# Substitutions in a nanobody against a Variovorax Knr4/Smi1-like protein

We began with a 125-residue nanobody that had no reliably modelled position on its target, a Knr4/Smi1-like domain-containing protein from an unclassified Variovorax. All structures and binding effects here came from prediction, not measurement.

The target: MNLEDPFRAVEEWSGCAISQPLRALLSSLGDTTVGDLAHFYAPVDLLERNETYETRTYCPGWLTIGDDGGGSAIVVAPDRWPTAVYLVGHGSMSRADFVEVAEDLREWISSDCSCRFPR

The starting nanobody: EVQLQASGGGFVQPGGSLRLSCAASGYTLEYLSIGWFRQAPGKEREFVSAISDDPGGTTYYADSVKGRFTISRDNSKNTVYLQMNSLRAEDTATYYCAPILVKRYIGSVEGVKYWGQGTQVTVSS

Backbone model:
């Protein structure tokens, strides 16, 4: 087994466990865009991206896993599976401003992230 | 980035059988749709077979292999298999496995981000 865990740093930093299904999905995606708008981060970039958006400060218990290319973060509860998908503007990152765009991350990706993004 | 490892290739006579294995270290294949692909000498890579991550394990096959190849999954061994029966000379190729994350890419090579090392299958008299 390869000994380097690309999720360890962000788990230690955030205090949040990342579920095995989410690890598998993010590892398989890597740094990629699905559909027109959903950009996902490679696992090795998760810590830097979450530090940049200050996820731990503004919405503790959540993980930023990507963005929409238009100023919003894609966030999930990382210790749950299935896990719902939310958008929140980078200027807020507040739980009160989360907008659910899918009930199930795996199904959203499988459908080419085709659900409408809220305006 | 984690790559899937294909193994089990070899030399086999026409009409023979071979079973390929697809394994990963570092994450569980149970939650992923997995595809088999191949590249014959002088040709482009092409889709061979896939098994979905849904509980029923829906399977897909290229027309050229239907009825001869069977894909299966053994979650206790974290492995996906491709059983190849009634092998023909045109099945000679390097075989690869890779995750398939978006349903519209089933049946094509278009969504494969990382190719691992393949395993060689050679069918000859």
């Amino acid at each position: 087994m390869n000994l380097e865990d690309p999720f360890r740093a962000v788990e230690e930093w955030s205090g949040c466990a990342i579920s095995q299904p989410l690890r598998a999905l993010l590892s398989s995606l890597g740094d990629t865009t699905v559909g027109d708008l959903a950009h996902f981060y490679a696992p090795v970039d998760l810590l830097e991206r979450n530090e940049t958006y200050e996820t731990r400060t503004y919405c503790p218990g959540w993980l930023t896993i990507g963005d929409d290319g238009g100023g919003s973060a894609i966030v999930v509860a990382p210790d749950r599976w299935p896990t719902a998908v939310y958008l929140v503007g980078h200027g807020s990152m507040s739980r009160a401003d989360f907008v659910e765009v899918a009930e199930d991350l795996r199904e959203w990706i499988s459908s080419d992230c085709s659900c409408r993004f809220p305006r | 980035e984690v790559q899937l490892q294909a193994s089990g290739g070899g030399f086999v006579q026409p009409g023979g059988s071979l079973r390929l294995s697809c394994a990963a270290s570092g994450y569980t294949l149970e939650y992923l749709s997995i595809g088999w692909f191949r590249q014959a000498p002088g040709k482009e890579r092409e889709f061979v077979s896939a098994i979905s991550d849904d509980p029923g394990g829906t399977t897909y096959y290229a027309d050229s292999v239907k009825g001869r190849f069977t894909i299966s999954r053994d979650n206790s061994k974290n492995t996906v298999y491709l059983q190849m029966n009634s092998l023909r000379a045109e099945d000679t190729a390097t075989y690869y496995c890779a995750p398939i994350l978006v349903k519209r890419y089933i049946g094509s090579v278009e969504g494969v981000k990382y190719w691992g090392q393949g395993t060689q299958v050679t069918v000859s008299s």

Numbering ran sequentially along each chain, not by an antibody scheme. Substitutions were always in the nanobody, and each variant was compared with its parent, the best design up to then.

## Leu32→Pro

We first replaced Leu32 in CDR1, whose contacts were undefined. The variant's predicted affinity came out ahead, and it became the parent. A pose emerged with Pro32 just brushing target Arg106, too little contact to explain the gain.

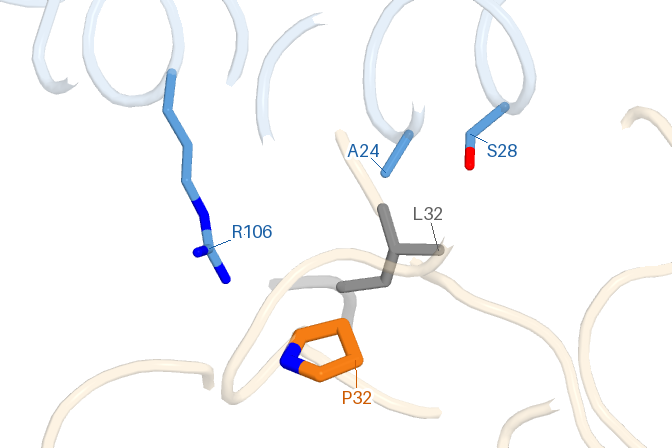
Leu32→Pro near target Ala24, Ser28 and Arg106, with the old side chain gray, the new one orange and target residues blue. Here and below, any dashes link polar atoms that lie close in one sampled model; the description keeps to bonds found in a majority of the models.

## Thr28→Phe/Lys103→Arg

Thr28 in CDR1 had grazed target Ala24, while Lys103 in CDR3 shared a backbone hydrogen bond with target Ser110. The pair's computed affinity exceeded the parent's, and both were kept. Arg103 retained that bond, packed on Ser110 and formed a salt bridge with target Glu107. Phe28 made only light contact, so the charge pairing was the likelier contributor, though neither substitution was tested alone.

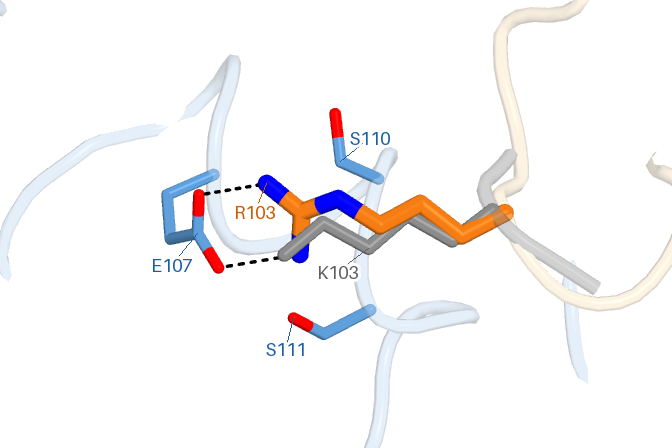
Lys103→Arg beside target Glu107, Ser110 and Ser111.

## Arg103→His/Lys113→Thr

Arg103 had held target Glu107 and Ser110, and Lys113 in CDR3 had bonded to the backbone of target Asp31. This form was predicted to perform far worse than the parent. No dependable pose remained, perhaps because two long, positive side chains had become shorter and largely neutral.

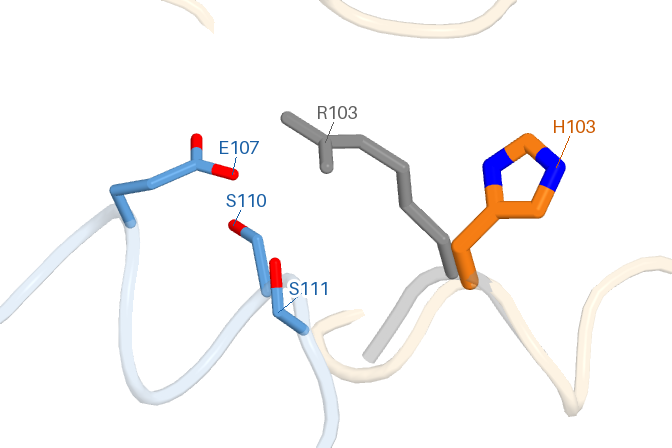
Arg103→His, laid onto the parent's pose, near target Glu107, Ser110 and Ser111.

## Glu30→Gly/Leu101→Val

The backbone of Glu30 in CDR1 had bonded to target Arg106, and Leu101 in CDR3 had packed on target Ser28 and Leu29. The prediction marked this pair as strongly affinity-reducing. Again the pose was uncertain. Glycine may have loosened CDR1, or valine may have been too short to pack well.

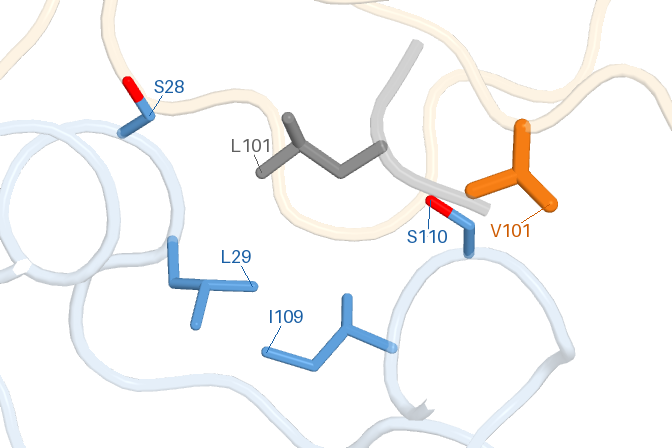
Leu101→Val, laid onto the parent's pose, near target Ser28, Leu29, Ile109 and Ser110.

## Asp53→Tyr

In CDR2, Asp53 had hydrogen-bonded to target Ser110. With tyrosine there, modelled binding was much weaker than the parent's. Yet the ring packed on target Arg106 and Ser110, and Tyr53 bonded to target Glu107. Those contacts did not explain the loss.

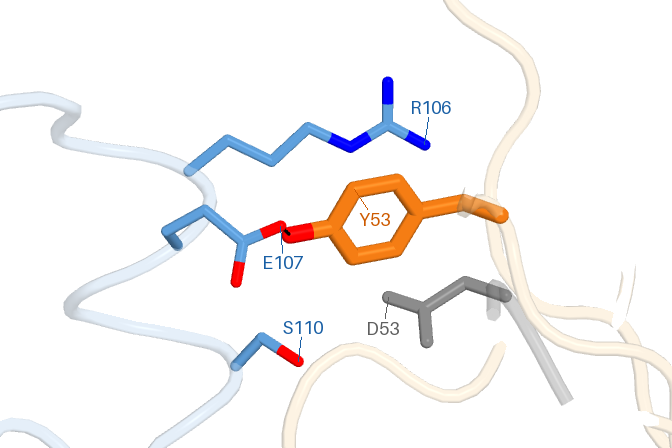
Asp53→Tyr among target Arg106, Glu107 and Ser110.

## Pro32→Leu

Next, Pro32, which had only skimmed target Arg106, reverted to leucine. Predicted affinity came out ahead, making this the parent. The pose shifted: Leu32 packed on target Ala24 and Ser28, nanobody Tyr27 on target Ser27, and nanobody Tyr31 on target Gln20 and Pro21. With Phe28 and Arg103 now present, leucine apparently helped CDR1 settle along this helix, outweighing lost backbone bonds to Arg106.

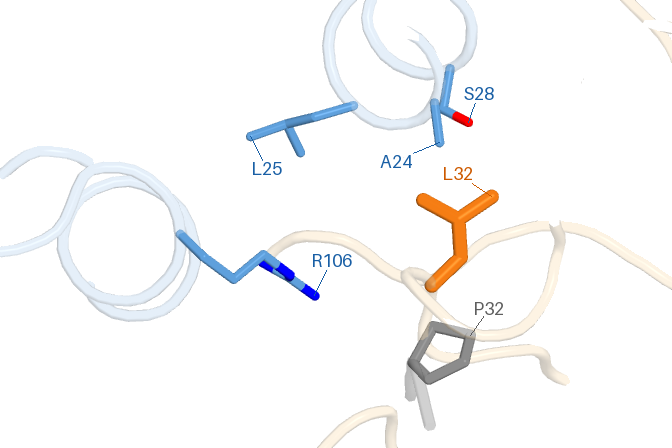
Pro32→Leu near target Ala24, Leu25, Ser28 and Arg106.

## Asp53→Glu/Leu101→Ile/Arg103→Tyr

Asp53 had by now formed a salt bridge with target Arg106. Leu101 lay on target Ser28 and Leu29, and Arg103 engaged target Glu107, Ser110 and Ser111. The trio's expected affinity trailed the parent's badly. Glu53 kept its bridge, but Ile101 lost Leu29 and a backbone bond to Arg106, and Tyr103 lost Glu107 and Ser111. Either loss could have mattered.

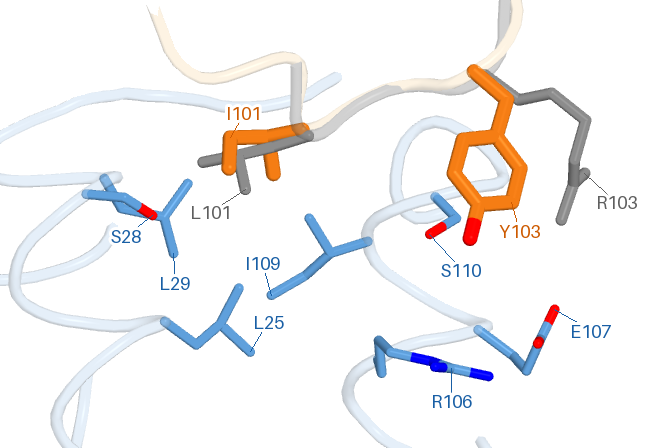
Leu101→Ile/Arg103→Tyr among target Ser28, Leu29, Arg106, Glu107, Ile109 and Ser110.

## Arg104→Tyr

Arg104 in CDR3 had formed a salt bridge with Asp112 in a target loop. The tyrosine form performed worse than the parent in the prediction. Tyr104 merely grazed target Ser110, suggesting that the charge pair had been useful.

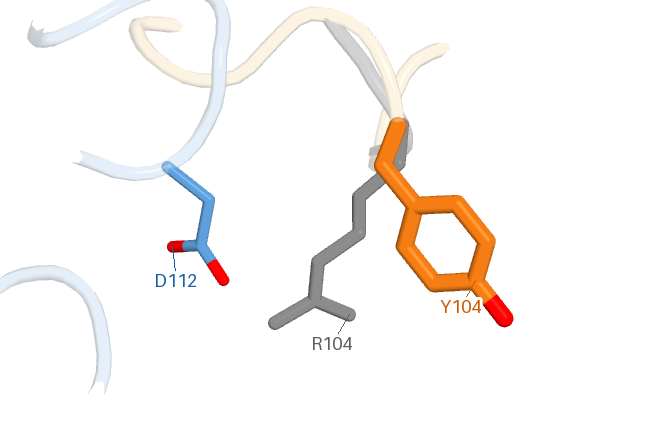
Arg104→Tyr beside target Asp112.

## Tyr27→Glu/Asp53→Glu

Tyr27 had rested on target Ala24 and Ser27, and Asp53 had paired with target Arg106. This combination was computed to be affinity-reducing. Glu53 preserved the salt bridge, whereas Glu27 found no lasting partner, so the missing ring was the likelier cause.

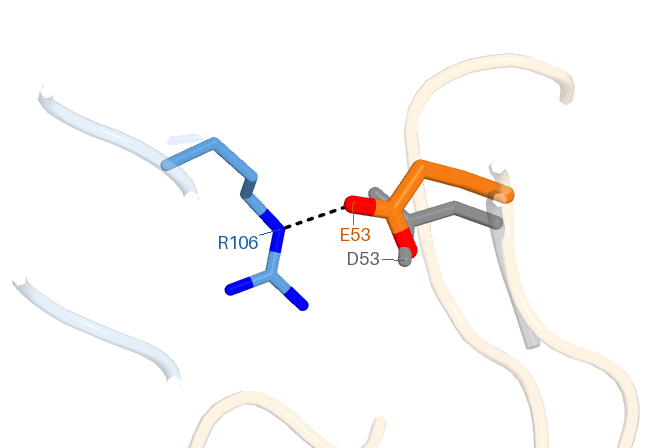
Asp53→Glu beside target Arg106.

## Pro99→Trp

Pro99 in CDR3 had packed on target Ser28. With tryptophan, predicted binding was weaker than the parent's. Trp99 still met Ser28, but the pose moved, and nanobody Phe28 and Tyr31 both left target Gln20. The bulky ring probably displaced CDR1.

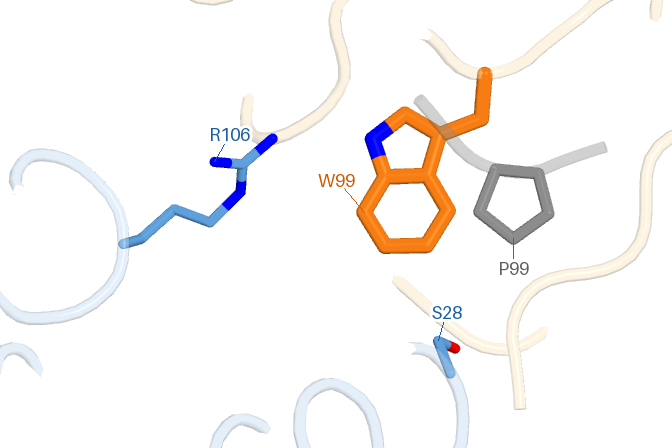
Pro99→Trp near target Ser28 and Arg106.

## Arg103→Tyr

Arg103, partner to target Glu107, Ser110 and Ser111, was now replaced alone. The variant's modelled affinity came out far behind. Tyr103 kept the packing and backbone bond at Ser110, but lost Ser111 and offered Glu107 only a neutral hydrogen bond. That pointed to arginine's charge and hydrogen-bond donors as the valuable features.

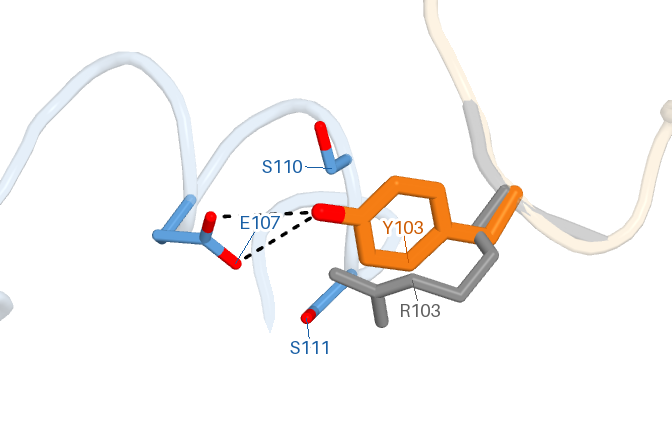
Arg103→Tyr beside target Glu107, Ser110 and Ser111.

## Phe28→Thr/Ile100→Leu/Val102→Asn

Phe28 had packed on target Gln20. In CDR3, Ile100 had brushed target Arg106, and Val102 had rested on target Asp112. The affinity predicted for these three fell far below the parent's. No trustworthy pose survived to show which was responsible.

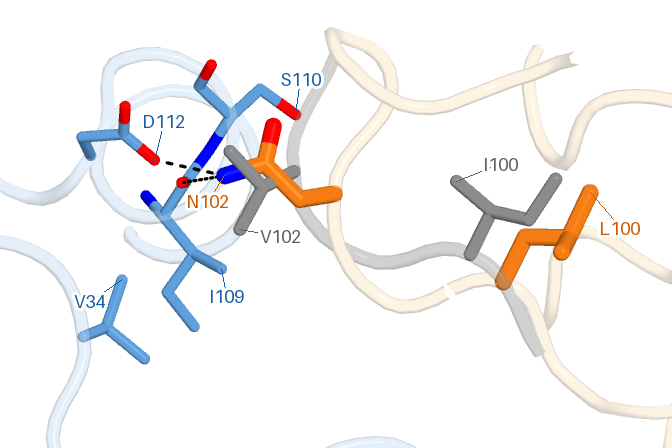
Ile100→Leu/Val102→Asn near target Val34, Ile109, Ser110 and Asp112.

## Tyr31→Phe/Asp53→Tyr

Tyr31 had covered target Gln20, Pro21 and Ala24, while Asp53 held its bridge to target Arg106. This form was predicted to perform better and became the parent. Phe31 kept the packing and added a backbone bond to Arg106. Tyr53 packed on Arg106 and bonded to target Glu107, much as in its earlier, unfavorable appearance. Its value therefore seemed to depend on context, perhaps on Phe31 or the shifted pose.

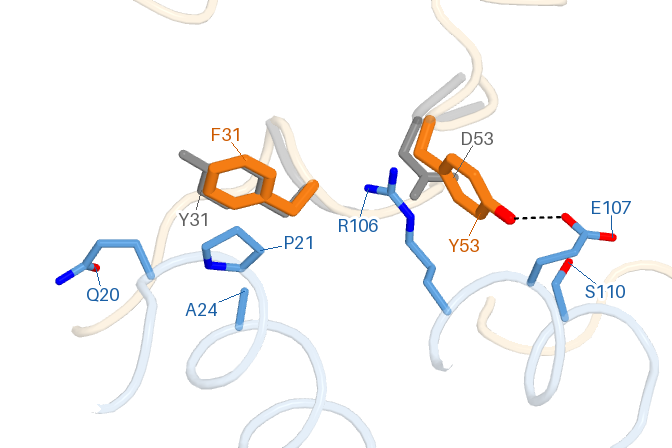
Tyr31→Phe/Asp53→Tyr near target Gln20, Pro21, Ala24, Arg106, Glu107 and Ser110.

## Ile34→Val/Val102→Gln

Ile34 in CDR1 had made no consistent target contact, and Val102 had packed on target Asp112. The calculation labelled the pair strongly affinity-reducing. Neither new residue engaged the target steadily, and nanobody Leu101 lost a backbone bond to target Ser110. Trimming Ile34 may have disturbed the loops' support.

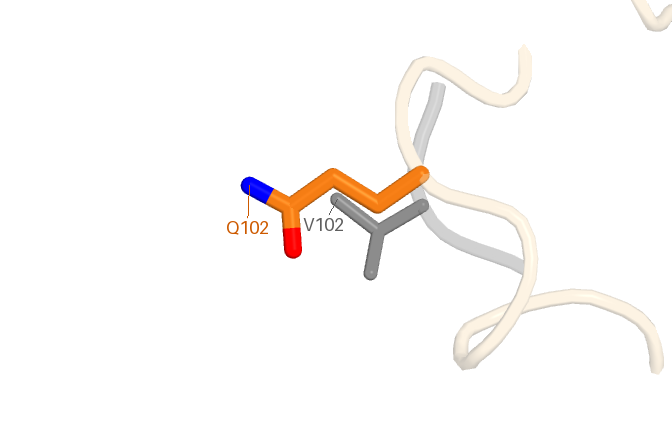
Val102→Gln, with the parent laid onto the new pose and no target residue close enough to draw.

## Gly26→Ala/Phe28→Leu/Val102→Gln

Gly26 in CDR1 had lacked a steady partner, Phe28 had lain on target Gln20, and Val102 on target Asp112. Predicted binding was stronger than the parent's, and all three were carried forward. Ala26 remained uninvolved and Leu28 kept Gln20. This time Gln102 packed on target Val34 and hydrogen-bonded to Asp112. That plausibly helped, but glutamine's contacts evidently depended on the accompanying substitutions.

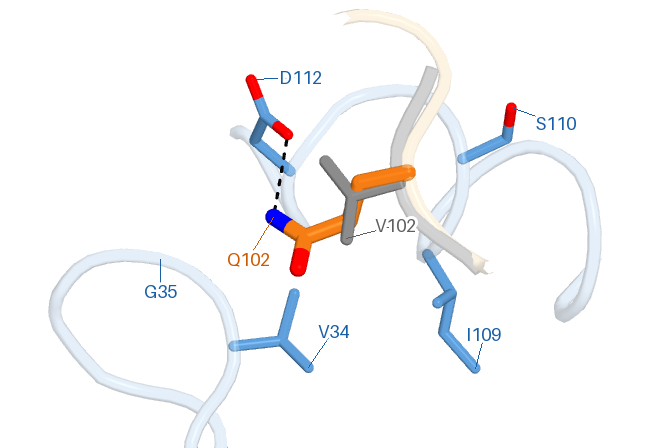
Val102→Gln among target Val34, Gly35, Ile109, Ser110 and Asp112.

## Leu28→Gln/Arg104→Met

Leu28 had packed on target Gln20, and Arg104 had both packed and paired with target Asp112. The computed affinity trailed the parent's by a wide margin. Both new residues kept the packing, but neutral methionine could form no salt bridge. This echoed Arg104→Tyr, although a more polar residue 28 may also have contributed.

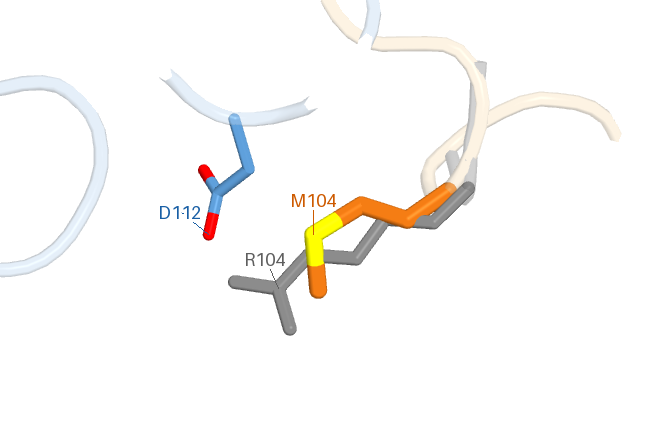
Arg104→Met beside target Asp112.

## Leu101→Val/Gln102→Pro/Lys113→Arg

Leu101 had covered target Ser28 and Leu29, Gln102 had engaged target Val34 and Asp112, and Lys113 had bonded to target Thr32. In the prediction, this form performed far worse than the parent. Val101 lost Ser28, Pro102 packed on target Ser110 instead, and Arg113 made only glancing contacts. Nanobody Arg103 also lost hydrogen bonds to target Ser110 and Ser111, suggesting that proline had reshaped the loop.

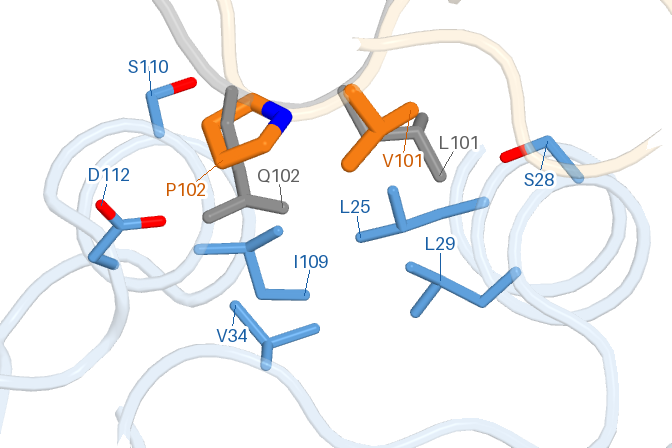
Leu101→Val/Gln102→Pro near target Leu25, Ser28, Leu29, Val34, Ile109, Ser110 and Asp112.

## What the predictions favored

The best design was the Gly26→Ala/Phe28→Leu/Val102→Gln variant, with a confidently modelled interface and far better predicted binding than the start. Its net changes were Gly26→Ala/Thr28→Leu/Tyr31→Phe/Asp53→Tyr/Val102→Gln/Lys103→Arg.

Its sequence: EVQLQASGGGFVQPGGSLRLSCAASAYLLEFLSIGWFRQAPGKEREFVSAISYDPGGTTYYADSVKGRFTISRDNSKNTVYLQMNSLRAEDTATYYCAPILQRRYIGSVEGVKYWGQGTQVTVSS

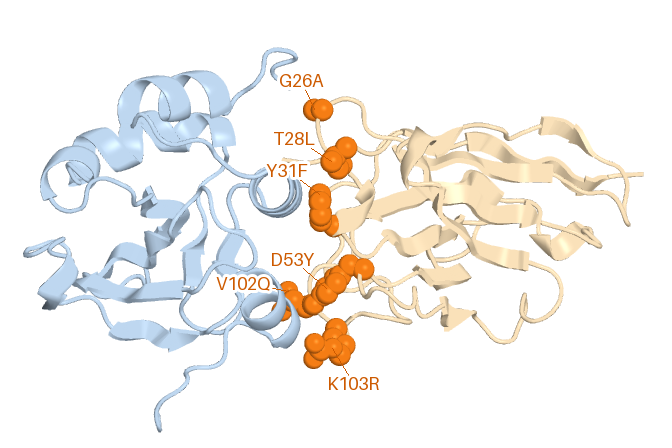
The whole complex, with the target pale blue, the nanobody pale orange and side chains that differ from the start as orange spheres.

Along the target helix from Gln20 to Leu29, the predictions favored aromatic and nonpolar packing from nanobody Tyr27, Leu28, Phe31, Leu32, Pro99 and Leu101. At target Glu107 and Asp112, they favored positive charge from nanobody Arg103 and Arg104, with Arg103 also bonding to target Ser110 and Ser111. Nanobody Lys113 supplied a hydrogen bond to target Thr32, while Tyr53 and Gln102 were favored only in particular combinations.

The predictions argued against neutralizing either arginine or putting a bulky ring at nanobody position 99. Variants with glutamate at 27, a β-branched residue at 101 or proline at 102 also fared poorly, though always alongside other substitutions.